Scientist: The target is 2-oxo-4-hydroxy-4-carboxy-5-ureidoimidazoline decarboxylase from Alphaproteobacteria: MENDPRDTPPADARPSRMTREQFVALYGDVYEHSAWIAEAAHDAGLDTGADTPEGLHAAMARVLENAPRERKLALIRAHPDLAGRLAVAEMAPESQSEQASAGLTQLTKEERDCFLALNDAYKAKFDFPFIMAVRGRGKAEIMRAFEERLDNDPEREFETAMEQISRIALLRLRERMGG

The starting binder is a nanobody, numbered sequentially along its chain: QVQLVESGGGLVQAGDSLRLSCAASGRTSGLLAMGWFRQALGKEREFVAVISTSTDRTYYTDSVKGRFTISRDNAKNTVYLQMNSLKPEDTAVYYCARAKIFTRRGNRRPENYLYWGQGTQVTVSS

Here is the predicted structure of the unmutated complex.
Amino acid sequence: MENDPRDTPPADARPSRMTREQFVALYGDVYEHSAWIAEAAHDAGLDTGADTPEGLHAAMARVLENAPRERKLALIRAHPDLAGRLAVAEMAPESQSEQASAGLTQLTKEERDCFLALNDAYKAKFDFPFIMAVRGRGKAEIMRAFEERLDNDPEREFETAMEQISRIALLRLRERMGG
Amino acid sequence: QVQLVESGGGLVQAGDSLRLSCAASGRTSGLLAMGWFRQALGKEREFVAVISTSTDRTYYTDSVKGRFTISRDNAKNTVYLQMNSLKPEDTAVYYCARAKIFTRRGNRRPENYLYWGQGTQVTVSS
């Protein structure tokens, strides 16, 4: 229970006690280039339930769930391709770590050509990048997911991309919050 | 600039087996599906089988399931069609083809394939 602002724990302690500025600085990039999600989650009021990764994720996911489709699509399009043409140093640090964990930053030429072909075909069909939570996954799993999802109808694939973004956000929150 | 050459066709009796081969030359990187189609006299070209070069997953048209097996040899850049228990209705010119992407629905359509072989005749007499 906070009765005096000076008794508030340091900014790195609890989301429910952070100022808007502190919270956005620490969590604004959980969703790729979409700080507005963190801003809106804080503006709606964070209770102590948000001091766990799952609770904070739920608060942010609620904001995203209620957003217009155009904003959801912009979020999807903000993600880098998996094993794409973007140089590793140009990706956000968490994206680099996630792709490295799946072996995507050290591909053979043949593997890179395969992923480039898959990414190009996916974007040609759906007009947004392929999104998958890849931490703990291997290259073969990712290729199978590409092949299966390339057959999806566009609306189903939009929903699948949003599910994967939600999964990525939860995993990032767990990592950041010491989970 | 990919060339595909089929071989292994011929005249056989019902119940016999044949193995077709399709050798590729040229740059095949980024061509993730290898397929077989067939065209009987007076009919449209129809899908037979496809294999992914990245996952080795396969799909077959219903009439050949359990009798035909598609496989590949990456080192030789070759795709095979093992055809067992052949029937007169399997008589056709068989074509191999390469597509950019492996998908279950898309690879059943001839228009999704970029490169085609010249074909090899398979004739199954009763």

Where do they meet?

Colleague: On a mostly helical patch of the target. The binder's CDR1 lies against Asp113, Cys114, Ala117 and Leu118, its CDR2 gathers around Glu147, and its CDR3 stretches from Leu118 and Ala121 to Leu150 and Asp151. Every structure and outcome here is a prediction, with no measured affinity behind it.

Scientist: What does I101M in CDR3 do?

Colleague: It ranks far lower than the starting design, our incumbent. The binder's Ile101 rests against the target's Leu118 and Ala121, but with methionine no reliable pose emerges. A longer, more flexible side chain may fit that hydrophobic spot poorly.

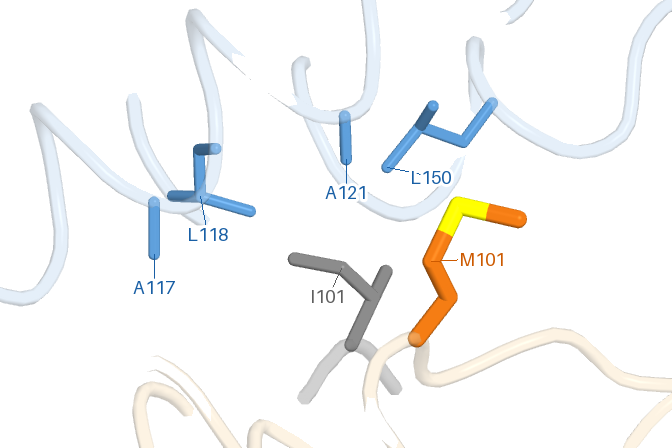
I101M beside the target's Ala117, Leu118, Ala121 and Leu150, with the old side chain gray, the new one orange and target residues blue. These views use one predicted model apiece and draw its polar contacts as dashes; some don't hold up in repeat predictions, and the text doesn't count them.

Scientist: And G30Y+S52R, in CDR1 and CDR2?

Colleague: That candidate falls far below the incumbent. The binder's Gly30 grazes the target's Asp113 and Ala117, while its Ser52 hydrogen-bonds to Glu147. Both replacements are much bulkier and could crowd the interface, but the pose becomes uncertain and neither can be singled out.

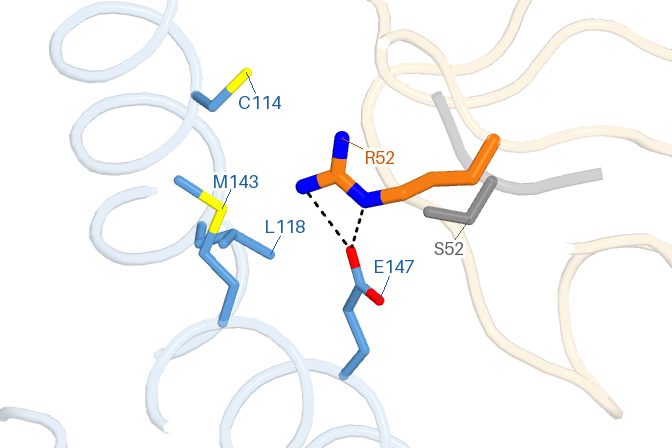
S52R with the target's Cys114, Leu118, Met143 and Glu147.

Scientist: How about S54R in CDR2?

Colleague: It ranks lower. The binder's Ser54 hydrogen-bonds to the target's Glu147, whereas arginine lies against Cys114 and Met143 and forms no salt bridge. The binder's Leu32 also loses its contact with Ala117, suggesting that the bulk disturbs neighbouring packing.

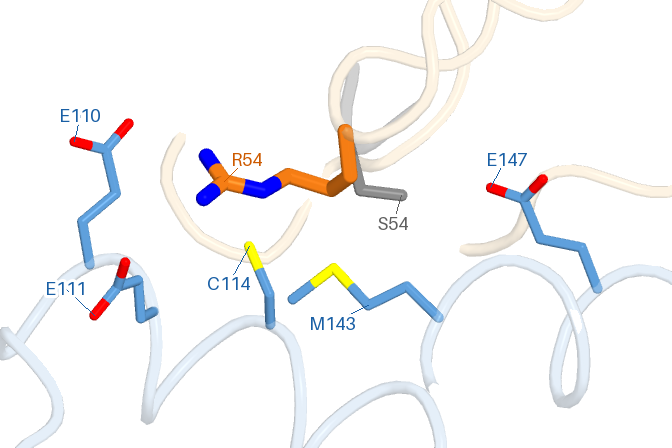
S54R with the target's Glu110, Glu111, Cys114, Met143 and Glu147.

Scientist: What happens with G30S+T55D, in CDR1 and CDR2?

Colleague: The ranking drops a long way. The binder's Thr55 nestles against the target's Met143, Arg144 and Glu147, hydrogen-bonding to that glutamate, and the candidate has no dependable pose. Aspartate could repel Glu147, though losing the flexibility of Gly30 might also matter.

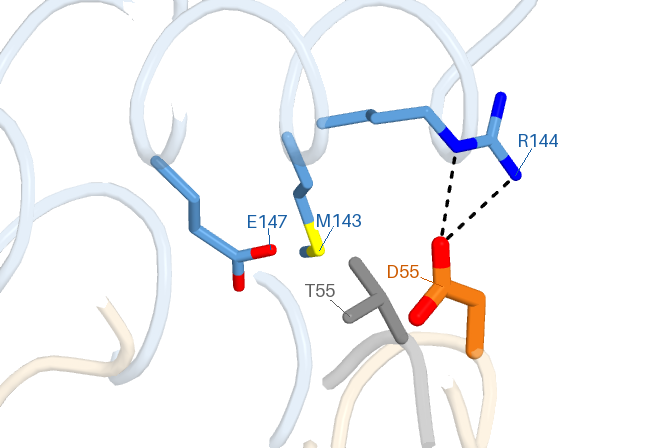
T55D with the target's Met143, Arg144 and Glu147.

Scientist: Take L32H+G106V, in CDR1 and CDR3.

Colleague: It ranks far lower. The binder's Leu32 covers the target's Cys114, Ala117 and Leu118, and its Gly106 brushes Asp151. The candidate cannot be placed with confidence. Polar histidine may suit that greasy surface badly, or valine may strain the loop.

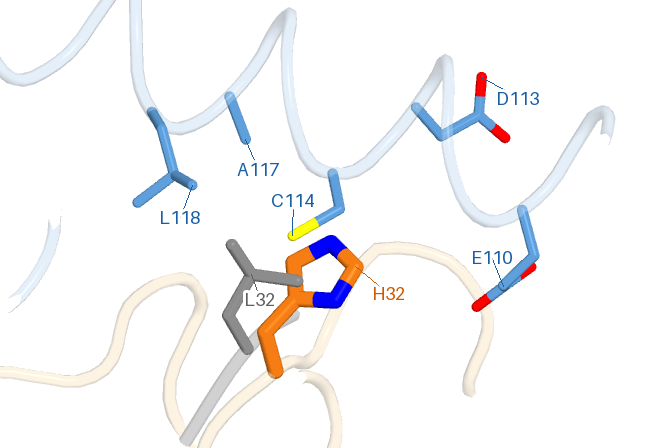
L32H with the target's Glu110, Asp113, Cys114, Ala117 and Leu118.

Scientist: Where does R57L in CDR2 land?

Colleague: Lower than the incumbent. The binder's Arg57 leans on the target's Arg144 and forms a salt bridge with Glu147. Leucine keeps the first contact but cannot make the bridge, so the charge pairing is probably what makes arginine useful.

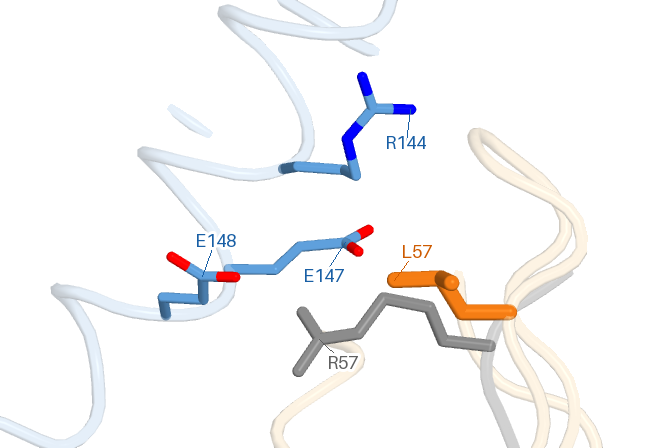
R57L with the target's Arg144, Glu147 and Glu148.

Scientist: What about G30Y+R104D, in CDR1 and CDR3?

Colleague: This pair ranks far lower and yields no trustworthy pose. The binder's Arg104 hydrogen-bonds through its backbone to the target's Asp151. Aspartate could in principle keep that bond, but would bring negative charge near an acidic residue. Tyrosine crowding position 30 is also plausible.

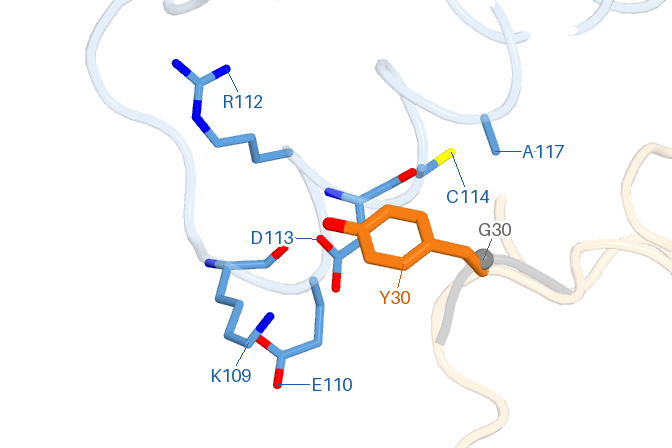
G30Y, laid onto the earlier design's pose, with the target's Lys109, Glu110, Arg112, Asp113, Cys114 and Ala117.

Scientist: And F102E in CDR3?

Colleague: Far lower than the incumbent. The binder's Phe102 lies against the target's Glu147, and with glutamate there the pose is unresolved. The likely trouble is trading a broad aromatic surface for a charge that repels its neighbour.

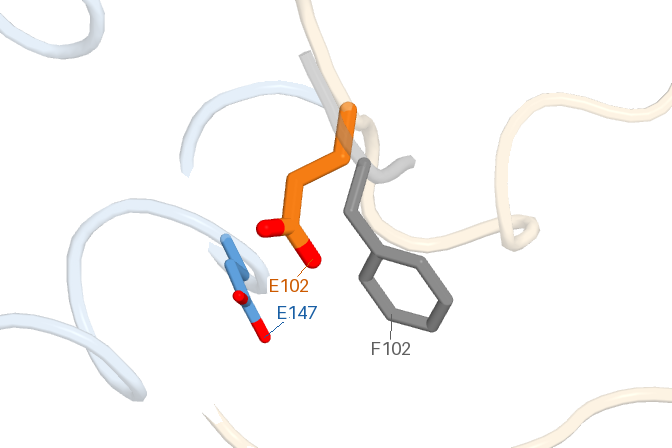
F102E, laid onto the earlier design's pose, with the target's Glu147.

Scientist: How does S29Q+T55R fare, in CDR1 and CDR2?

Colleague: It ranks much lower, with no convincing pose. The binder's Ser29 touches the target's Asp113, and Thr55 sits snugly by Glu147. Arginine has a complementary charge but may be too large for threonine's place, though glutamine's share of the loss is unknown.

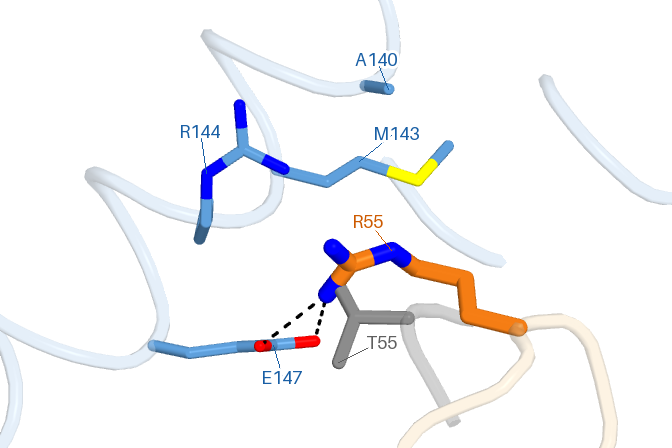
T55R with the target's Ala140, Met143, Arg144 and Glu147.

Scientist: What comes of S52N+R105I, in CDR2 and CDR3?

Colleague: A far lower ranking. The binder's Ser52 bonds to the target's Glu147, and its Arg105 hydrogen-bonds to the backbone of Asp151, despite the like charge of Lys125 nearby. Isoleucine's side chain cannot make that bond, and asparagine may misplace the other. Without a credible pose, the cause stays open.

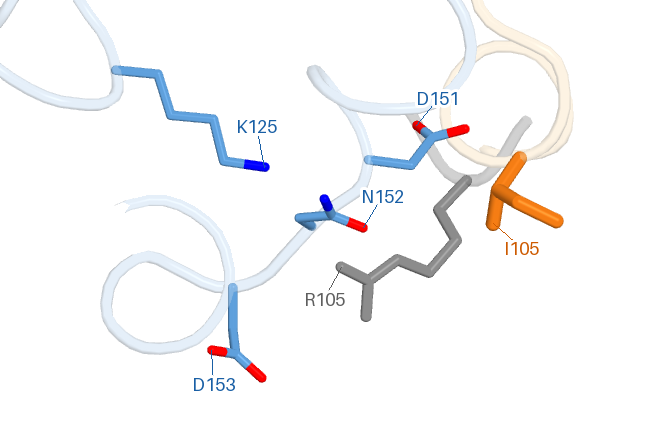
R105I with the target's Lys125, Asp151, Asn152 and Asp153.

Scientist: What does S54A in CDR2 give?

Colleague: It ranks higher and becomes the incumbent. The binder gives up Ser54's hydrogen bond to the target's Glu147, and alanine only skims Cys114, Met143 and Glu147. Perhaps a small nonpolar group is more comfortable beside those sulfur-containing residues, while other binder side chains already satisfy the glutamate.

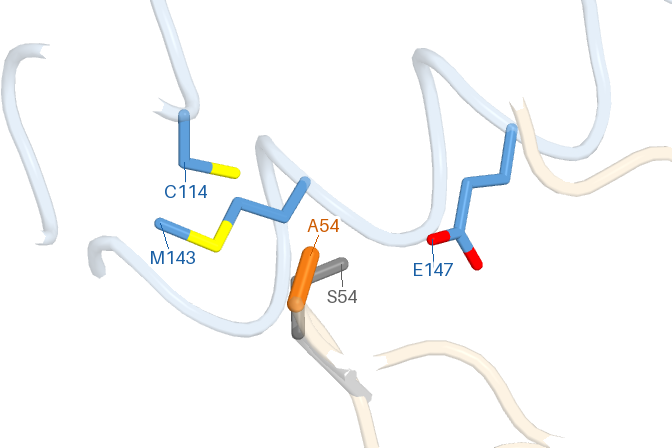
S54A with the target's Cys114, Met143 and Glu147.

Scientist: On that background, what about I101V+R108G, both in CDR3?

Colleague: The candidate ranks higher still, and both substitutions carry forward. Where Ile101 meets the target's Leu118 and Ala121, the shorter Val101 meets Ala121 and Leu150, which may seat the loop better. Binder position 108 has no lasting target contact as either arginine or glycine. It could influence loop shape, so valine cannot take sole credit.

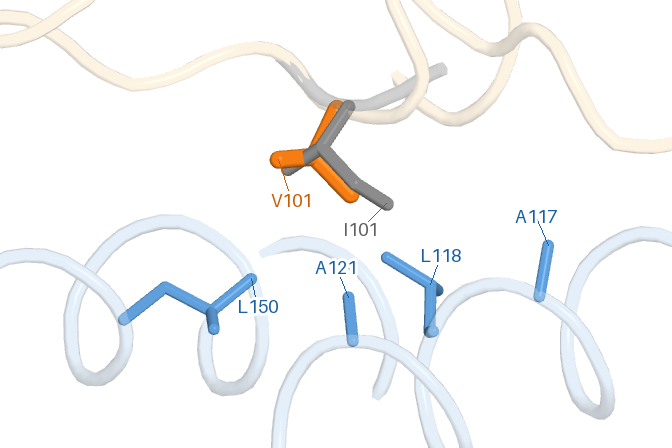
I101V with the target's Ala117, Leu118, Ala121 and Leu150.

Scientist: How does V101L+R105K compare, also in CDR3?

Colleague: It ranks lower. Leucine keeps the target's Ala121 but loses Leu150. In the incumbent, the binder's Arg105 packs against Asp151, hydrogen-bonds with it and forms a salt bridge with Asp153, whereas lysine merely grazes Asp151. Arginine's broad, hydrogen-bonding tip seems to offer more than charge, although either loss could explain the drop.

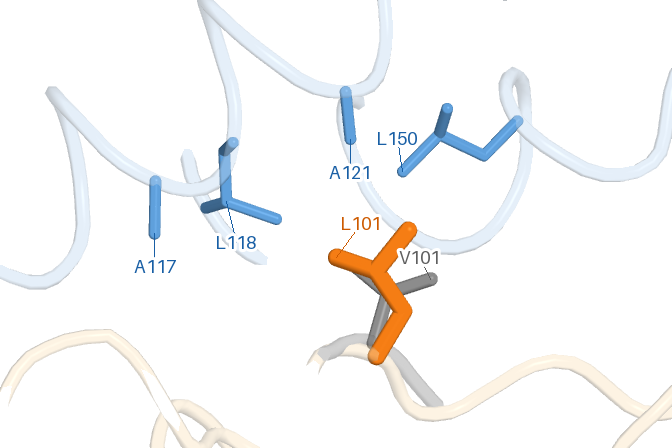
V101L with the target's Ala117, Leu118, Ala121 and Leu150.

Scientist: And S29D in CDR1?

Colleague: It ranks about level, and the incumbent stays. The binder's Ser29 touches the target's Asp113, and aspartate puts a like charge beside it. The contacts don't explain why this costs so little.

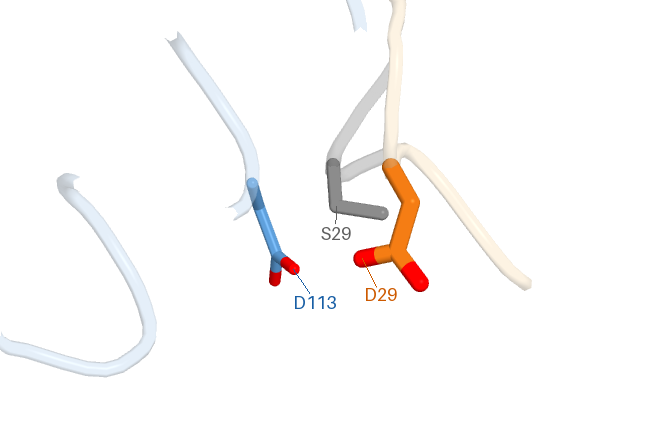
S29D with the target's Asp113.

Scientist: What if A54S restores the serine in CDR2?

Colleague: That ranks lower. The hydrogen bond to the target's Glu147 returns in place of alanine's light contacts, but the binder's Val101 loses Leu150. Alanine is thus preferred on both backgrounds, suggesting that this bond comes at some cost to the overall fit.

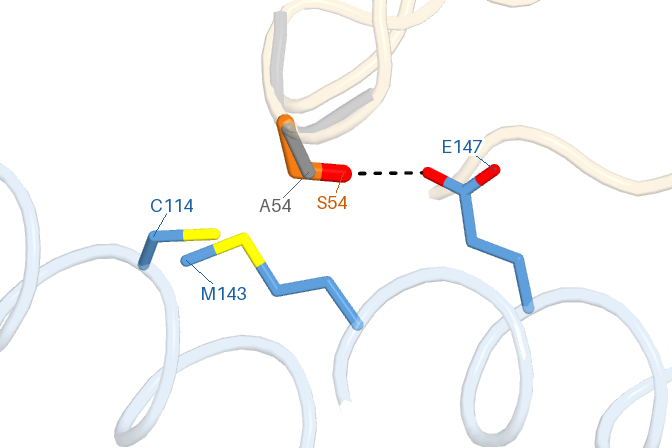
A54S with the target's Cys114, Met143 and Glu147.

Scientist: Which design is best overall?

Colleague: The one carrying S54A+I101V+R108G. It ranks far higher than the start, with moderate confidence in its predicted interface. Its sequence is: QVQLVESGGGLVQAGDSLRLSCAASGRTSGLLAMGWFRQALGKEREFVAVISTATDRTYYTDSVKGRFTISRDNAKNTVYLQMNSLKPEDTAVYYCARAKVFTRRGNGRPENYLYWGQGTQVTVSS

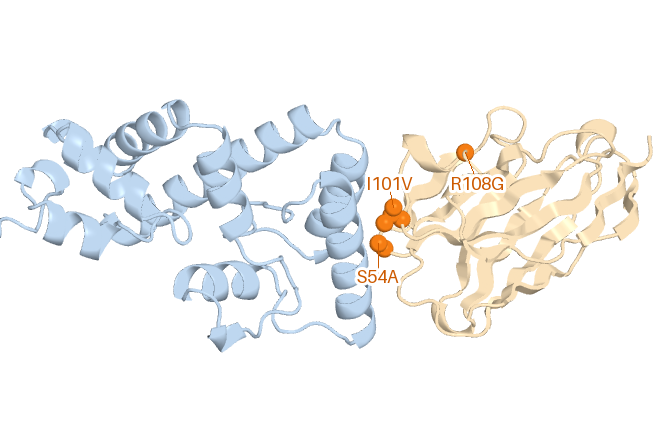
The final complex, with the target pale blue, the binder pale orange and side chains that differ from the start as orange spheres.

Scientist: So what does this target want from a binder?

Colleague: The predictions favor surrounding the target's Glu147 with the binder's small hydroxyl-bearing Ser52 and Thr55, positive Arg57 and aromatic Phe102. Position 54 does best with alanine, even at the price of a hydrogen bond.

They also favor hydrophobic cover, with the binder's Leu32 on the target's Cys114, Ala117 and Leu118, and compact Val101 on Ala121 and Leu150, alongside Gly108 in the loop. At the acidic end, the backbone of the binder's Arg104 bonds to Asp151, while Arg105 engages Asp151 and Asp153.

They argue against bulk at binder position 54, methionine at 101, losing the charge at 57 and an acid at 102, while position 29 tolerates an acid. Enlarging 30, 52 or 55, putting an acid at 55 or 104, and replacing Leu32, Arg105 or Gly106 also look risky, but that evidence comes only from paired substitutions.